The binder covers a surface of the mycothiol-dependent maleylpyruvate isomerase metal-binding domain-containing protein (Terrabacteria group) where helices bearing charged side chains and a tryptophan lie beside a proline-containing loop. It is a 94-residue minibinder that presents two helices to this surface. All structures and binding outcomes here are computed, not measured.

Target sequence: MTDGVRNTYLRAAESAVRLLATEPVARRWRTGSVLPGMSVGGLAGHLARSVLQVEWFLDGATGAAAEPVSAVRYYARLVDTERPDSALNVGVRSRSEETAAAGPAAVAEQARAAWERLARRLGAESADRRVAVLHRPGEEMLLDEYLRTRCVELAVHLDDLALSVGEPSQVPEGAVAVAVDLLVAAARTRHGDRAVLHALARRERDAGSALRVL

Starting design: MKKEKNFKVKFKVLPDGTLLIFVYFDGEVKIFKTKLNKKDAGKQITLLSFRAAAYIKTLKKKLSEEDFEDFLIEAYFVHDDIMYKKHTGKLKIK

Folding the sequences together gives this model.
Amino acid sequence: MTDGVRNTYLRAAESAVRLLATEPVARRWRTGSVLPGMSVGGLAGHLARSVLQVEWFLDGATGAAAEPVSAVRYYARLVDTERPDSALNVGVRSRSEETAAAGPAAVAEQARAAWERLARRLGAESADRRVAVLHRPGEEMLLDEYLRTRCVELAVHLDDLALSVGEPSQVPEGAVAVAVDLLVAAARTRHGDRAVLHALARRERDAGSALRVL
Amino acid sequence: MKKEKNFKVKFKVLPDGTLLIFVYFDGEVKIFKTKLNKKDAGKQITLLSFRAAAYIKTLKKKLSEEDFEDFLIEAYFVHDDIMYKKHTGKLKIK
Repeated sequence: MTDGVRNTYLRAAESAVRLLATEPVARRWRTGSVLPGMSVGGLAGHLARSVLQVEWFLDGATGAAAEPVSAVRYYARLVDTERPDSALNVGVRSRSEETAAAGPAAVAEQARAAWERLARRLGAESADRRVAVLHRPGEEMLLDEYLRTRCVELAVHLDDLALSVGEPSQVPEGAVAVAVDLLVAAARTRHGDRAVLHALARRERDAGSALRVL
Repeated sequence: MKKEKNFKVKFKVLPDGTLLIFVYFDGEVKIFKTKLNKKDAGKQITLLSFRAAAYIKTLKKKLSEEDFEDFLIEAYFVHDDIMYKKHTGKLKIK
């Protein structure tokens, strides 16, 4: 059976929930992660929010009449304005640490409970359901496009957390495929097809940044 | 280089369940409020955040593109804080 993005997301989120609940994550909570300047707990909090935030956006109202923004366009535009010291990146790190302050047991339980509610809910949401992208007021995404962006976040940060605590990374292959497809499409949009072609096919003509989206 | 911003967004929840979002700009404040109820709190929070963001959009011409973006992002993170507190049971709702 070919899975839709909602099932792909739920499997990736389930893998994140399982990793968050492991003893190595709890044991290393206050140690440094593989990401410079981020503790294991901060990274875990960030990963957990890829599960927590979906429900928050589903609980909210949407009211804009604008055309929905694609996941590709979401990422292509995000990178154009983002720097490590940007307000978005600083705020993301701050909220990750705030989530982590609840401690490893609480974070794991928050994520598990949110996942269970989403597992019951996502299949009932209409095919044209939208969510509001609040850091871009007036913009909406189709739920399924938003979930594609969450698959990217889950795939990237599940790997990061697993590596940080010495656990095998268990990102489902479907979520990896969604993430790669989306990020390559965003790179083509941001950097142009020729630059991406060179990065993939010719090391000596690779500008070094042509595949960077995140 | 001057790093101080002439804008800020904050929130407060009163004991009676009234949510306030404060939008500060150039020494003035605009306050957006709604009385939360358990059934619709997520929708109420989101509508209030949209009202705050709509007000910020009216200030666009008084800000650099970077500061305008940062102002909207700050409003987003206030919304994010409110929703986090709602979903973890730390937001007082009557």

Each mutant is compared with the parent, the best design up to that point.

## Mutant 1: T88F

The binder's T88, on helix 2, only grazes the target's Q110. With T88F, predicted affinity is lower, and the mutation is dropped. The ring reaches target L52, A102 and Q110, but binder F50 loses its packing on the target loop, suggesting that the added bulk shifts the binder.

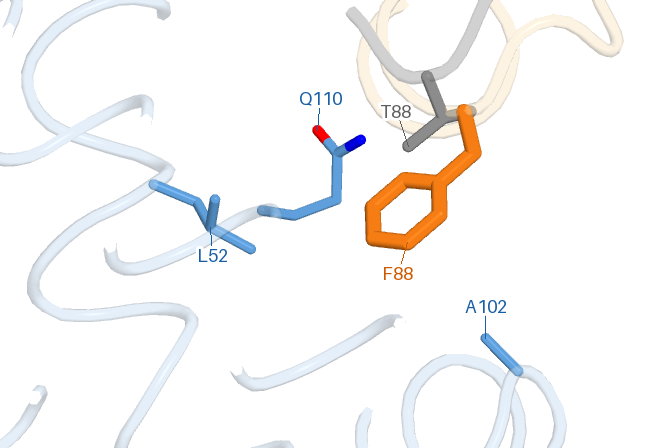
T88F near target L52, A102 and Q110, with the old side chain gray, the new one orange and target residues blue. Dashes in these pictures mark polar contacts in a single prediction; the text goes by what most predictions agree on, which may be fewer bonds.

## Mutant 2: F50S

On binder helix 1, F50 packs against target A132 and L134. The F50S mutant is more likely to bind, by the model, and becomes the parent. Serine hydrogen-bonds to the target's G138 backbone, while binder T46 gains a bond to the target's A61 backbone and binder S49 and F71 meet target P137. A smaller side chain probably lets this loop settle closer.

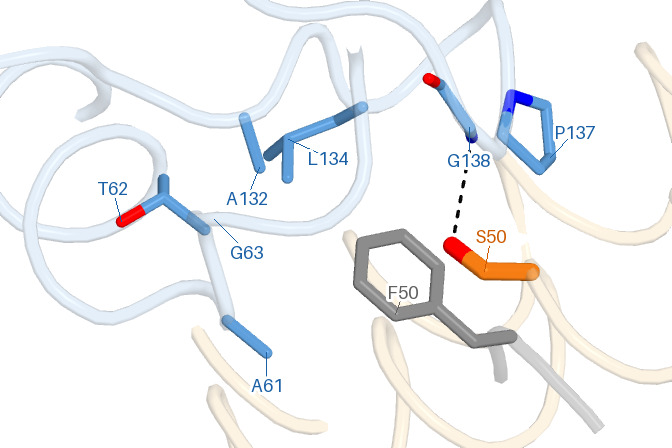
F50S with target residues including A132, L134, P137 and G138.

## Mutant 3: T88N

In this parent, binder T88 rests against target Q110. T88N leaves predicted affinity essentially unchanged and is not kept. The amide adds a hydrogen bond to Q110, perhaps offset by packing lost at binder I73 and Y76.

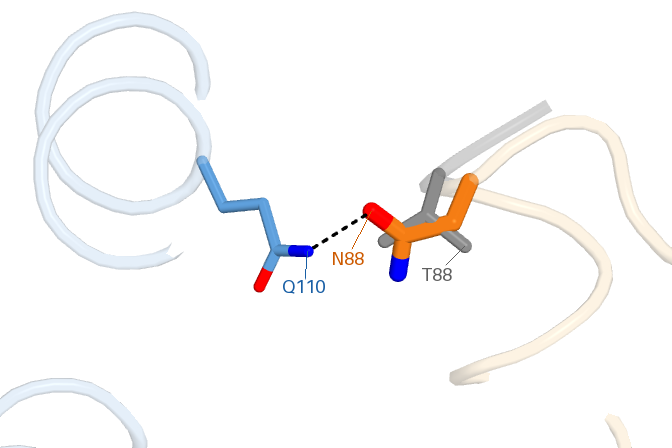
T88N beside target Q110.

## Mutant 4: F77D

Binder F77, on helix 2, lies against target G91 and R95, with a backbone hydrogen bond to the latter. Predicted affinity rises with F77D, which is carried forward. The aspartate forms a salt bridge with R95, while binder D80 gives up its own. A carboxylate here seems to suit the arginine better than a ring does.

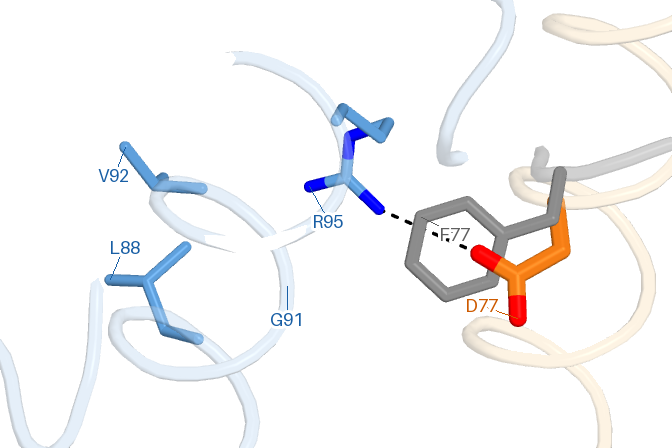
F77D with target L88, G91, V92 and R95.

## Mutant 5: Y76V

Binder Y76, on helix 2, hydrogen-bonds to target Q53 and packs against R95, L134 and H135. Y76V is less likely to bind, by the model, so the parent stands. Valine still touches R95 and H135 but loses Q53 and L134, presumably because it is short and has no hydroxyl.

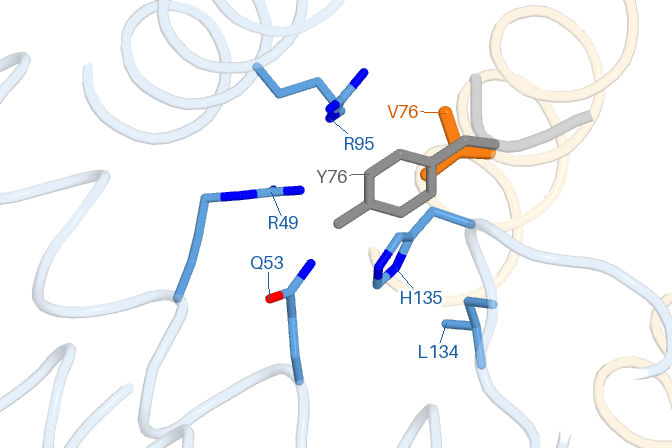
Y76V among target R49, Q53, R95, L134 and H135.

## Mutant 6: M83W

The binder's M83, on helix 2, contacts target W56 and L134. M83W has much lower predicted affinity and is discarded. Tryptophan keeps both contacts and adds target D59, but hydrogen bonds from binder K43 to target D59 and from binder Y84 to target Q110 disappear. The rigid indole may crowd a space that flexible methionine fits.

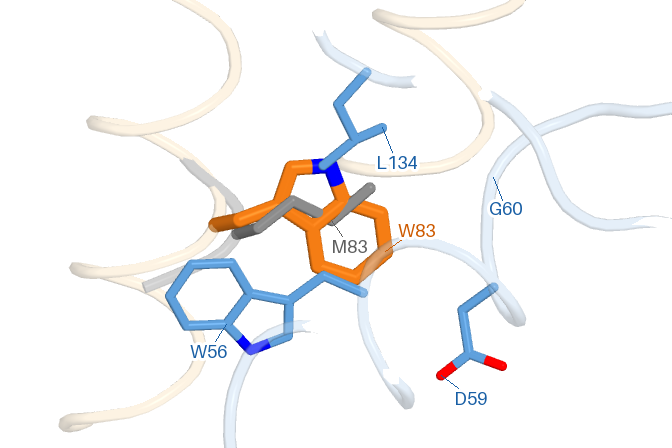
M83W with target W56, D59, G60 and L134.

## Mutant 7: T88N

T88N is now made in the F50S/F77D parent, where the threonine again touches target Q110. Predicted affinity is higher, and the mutation is retained. Asparagine simply packs on Q110, so the contacts do not explain the gain. The contrast with mutant 3 suggests that its effect may depend on the rest of the binder.

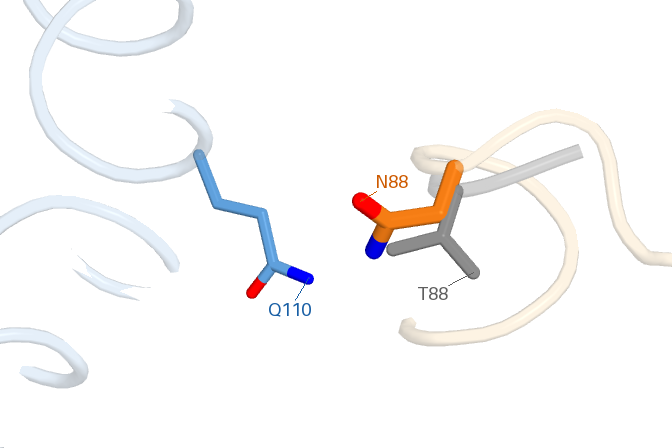
T88N and target Q110.

## Mutant 8: L72Q

Binder L72, on helix 2, leans on R136 in the target loop. By the model, L72Q is far less likely to bind, and the parent stays. Glutamine merely brushes target P137, and binder K43 and T46 lose their hydrogen bonds to the target backbone. Leucine may help position both binder helices.

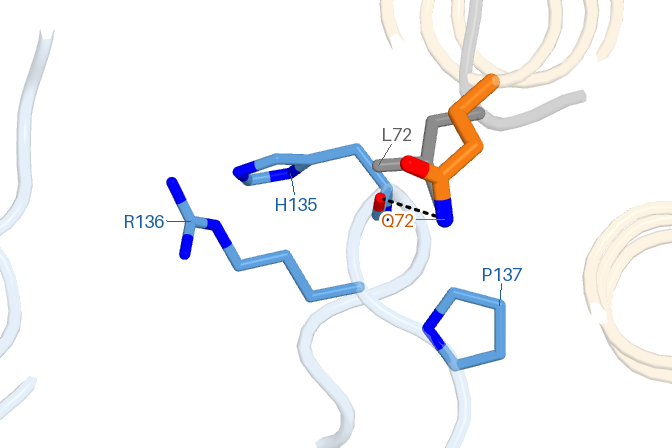
L72Q beside target H135, R136 and P137.

## Mutant 9: Y76R

Y76R replaces the binder tyrosine that spans target Q53, R95, L134 and H135. Predicted affinity falls sharply, and the mutation is set aside. The Q53 and L134 contacts vanish, and the new positive charge sits near target R95, which loses its salt bridge to binder D77. Repulsion probably compounds the loss of the tyrosine.

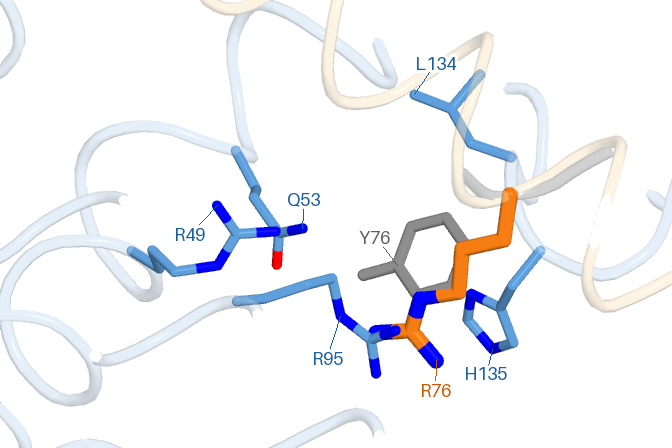
Y76R with target R49, Q53, R95, L134 and H135.

## Mutant 10: L72M

L72M puts another hydrophobic residue in place of the binder leucine that touches target R136. The result is a much lower predicted affinity, leaving the parent in place. Methionine contacts both R136 and P137, although binder H79 loses P137. Together with L72Q, this suggests that leucine's branched shape matters beyond hydrophobicity alone.

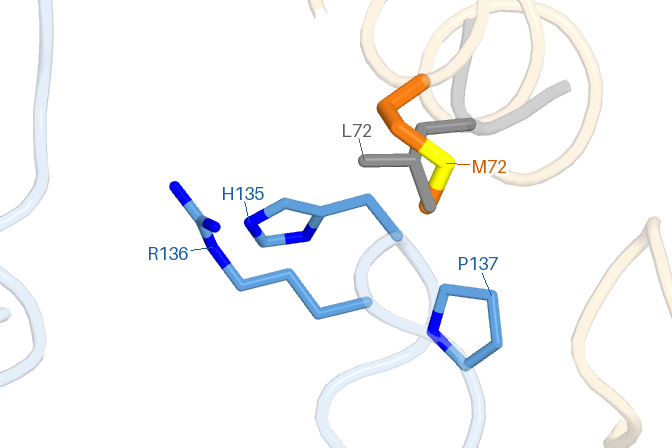
L72M next to target H135, R136 and P137.

## Mutant 11: F68N

Binder F68, on helix 2, makes only glancing contact with target R136. F68N is much less likely to bind, by the model, and is not adopted. Asparagine has no stable target contact, and binder H79 again loses target P137. These small changes hardly explain the drop; the ring may support the binder's own fold.

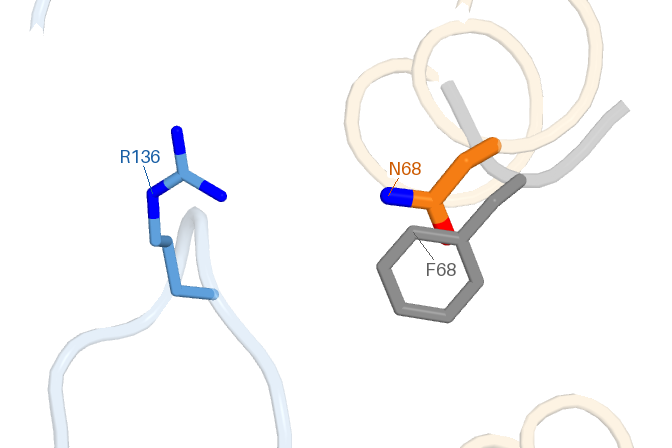
F68N near target R136.

## Mutant 12: H87Y

The binder's H87, on helix 2, packs against target E55, W56 and D59 and hydrogen-bonds to D59. Predicted affinity is far lower for H87Y, which is dropped. The model cannot place this mutant reliably, so its contacts are unknown. Tyrosine may be too long to reproduce histidine's bond.

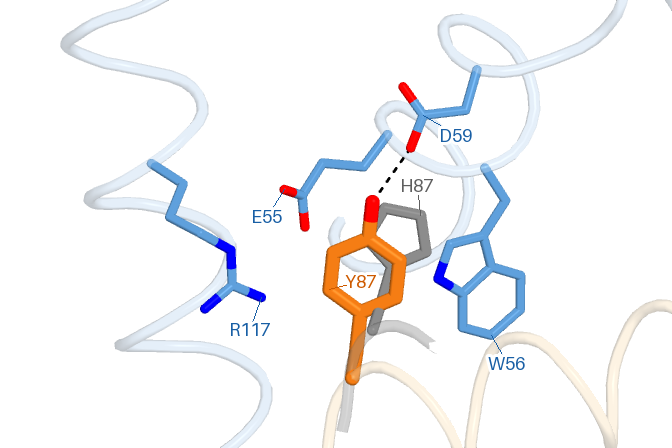
H87Y with target E55, W56, D59 and R117.

## Mutant 13: H87F

H87F exchanges the same binder histidine, the partner of target E55, W56 and D59, for a nonpolar ring. By the model, binding is far less likely, and histidine stays. Again no reliable placement emerges. Both mutants suggest that this acidic patch wants a compact hydrogen-bond donor, with aromaticity alone insufficient.

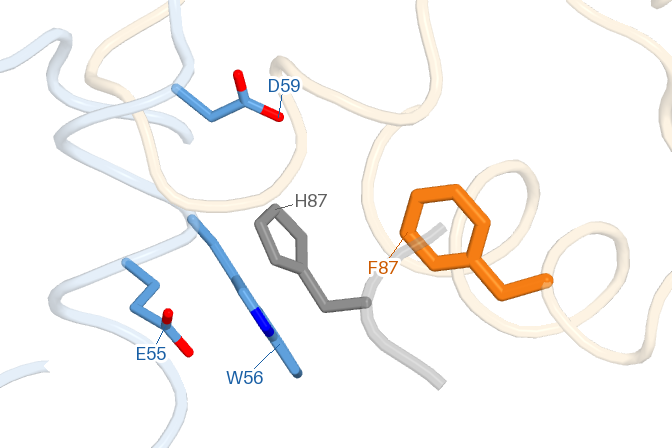
H87F, laid onto the parent's pose, with target E55, W56 and D59.

## Mutant 14: Y76M

Y76M substitutes a flexible, uncharged chain for the binder ring that contacts target Q53, R95, L134 and H135. Predicted affinity drops steeply, so the parent is unchanged. Like valine, methionine keeps R95 and H135 but loses Q53 and L134. Length and hydrophobicity apparently cannot replace the ring and its hydroxyl.

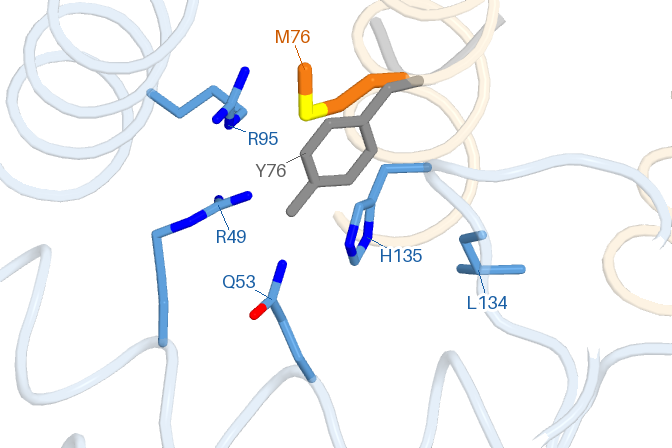
Y76M amid target R49, Q53, R95, L134 and H135.

## Mutant 15: D80G

Binder D80, on helix 2, forms a salt bridge with target R49 and packs on R95, close to the like-charged E98. D80G has far lower predicted affinity and is not kept. Glycine scarcely reaches target W56, and binder A53, A75 and H79 lose contacts with the target loop. The salt bridge probably outweighs any repulsion from E98, though glycine may also loosen the helix.

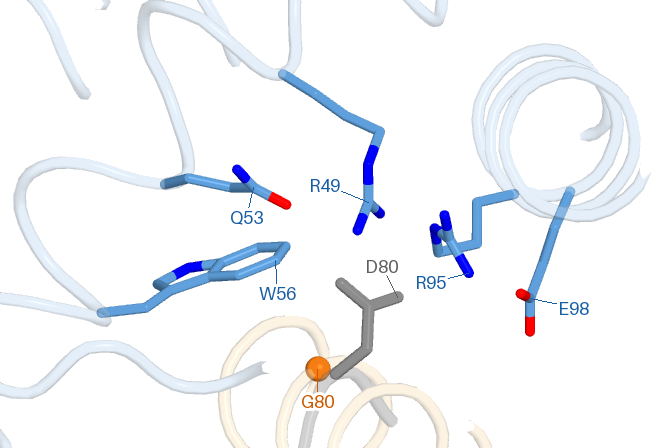
D80G with target R49, Q53, W56, R95 and E98.

## Mutant 16: Y76K

Y76K places an amine where the binder tyrosine meets target Q53, R95, L134 and H135. The model rates this mutant much less likely to bind, and it is discarded. Lysine packs only on H135 and brings its charge near target R49. Every replacement here loses Q53 and L134, the likely shared cause, with repulsion an added burden for lysine and arginine.

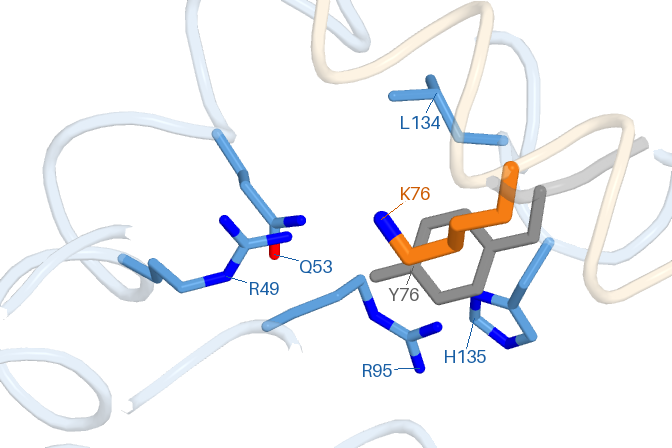
Y76K with target R49, Q53, R95, L134 and H135.

## The resulting design

The best design carries F50S/F77D/T88N. Its predicted affinity is far higher than that of the starting design, and its interface is modelled with confidence.

Final sequence: MKKEKNFKVKFKVLPDGTLLIFVYFDGEVKIFKTKLNKKDAGKQITLLSSRAAAYIKTLKKKLSEEDFEDFLIEAYDVHDDIMYKKHNGKLKIK

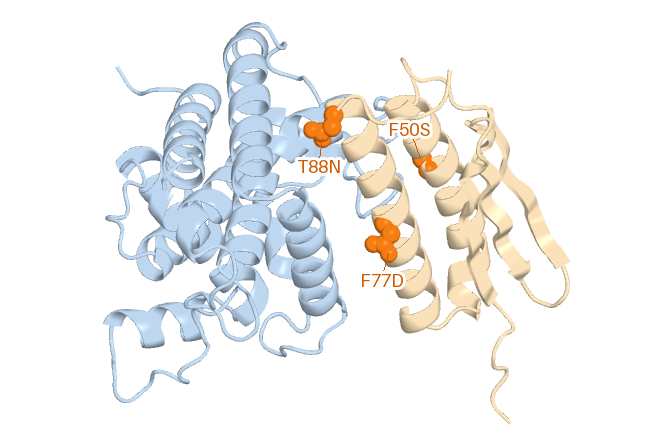
The whole final complex, with the target pale blue, the binder pale orange and side chains that differ from the start as orange spheres.

## What the target wants

The predictions favor an interface carried mainly by binder helix 2. Tyrosine at 76 links target Q53 to the loop at L134 and H135, and aspartates at 77 and 80 pair with target R95 and R49. Methionine at 83 fits between target W56 and L134, while histidine at 87 hydrogen-bonds to target D59. Leucine at 72 and phenylalanine at 68 are worth keeping despite their sparse target contacts.

Small polar residues are favored at binder positions 50 and 88. Serine at 50 may act mainly by making room, since its bond to target G138 is absent from the final model, and asparagine at 88 helps in only one of the two parents tested. Binder K43 and T46 on helix 1 bond to the target backbone, and K86 forms a salt bridge with target D59, but none of these is tested by mutation.

The predictions argue against positive charge or an aliphatic side chain at binder position 76, glycine at 80, and bulkier aromatic rings at 83, 87 and 88, even where a larger residue touches more of the target.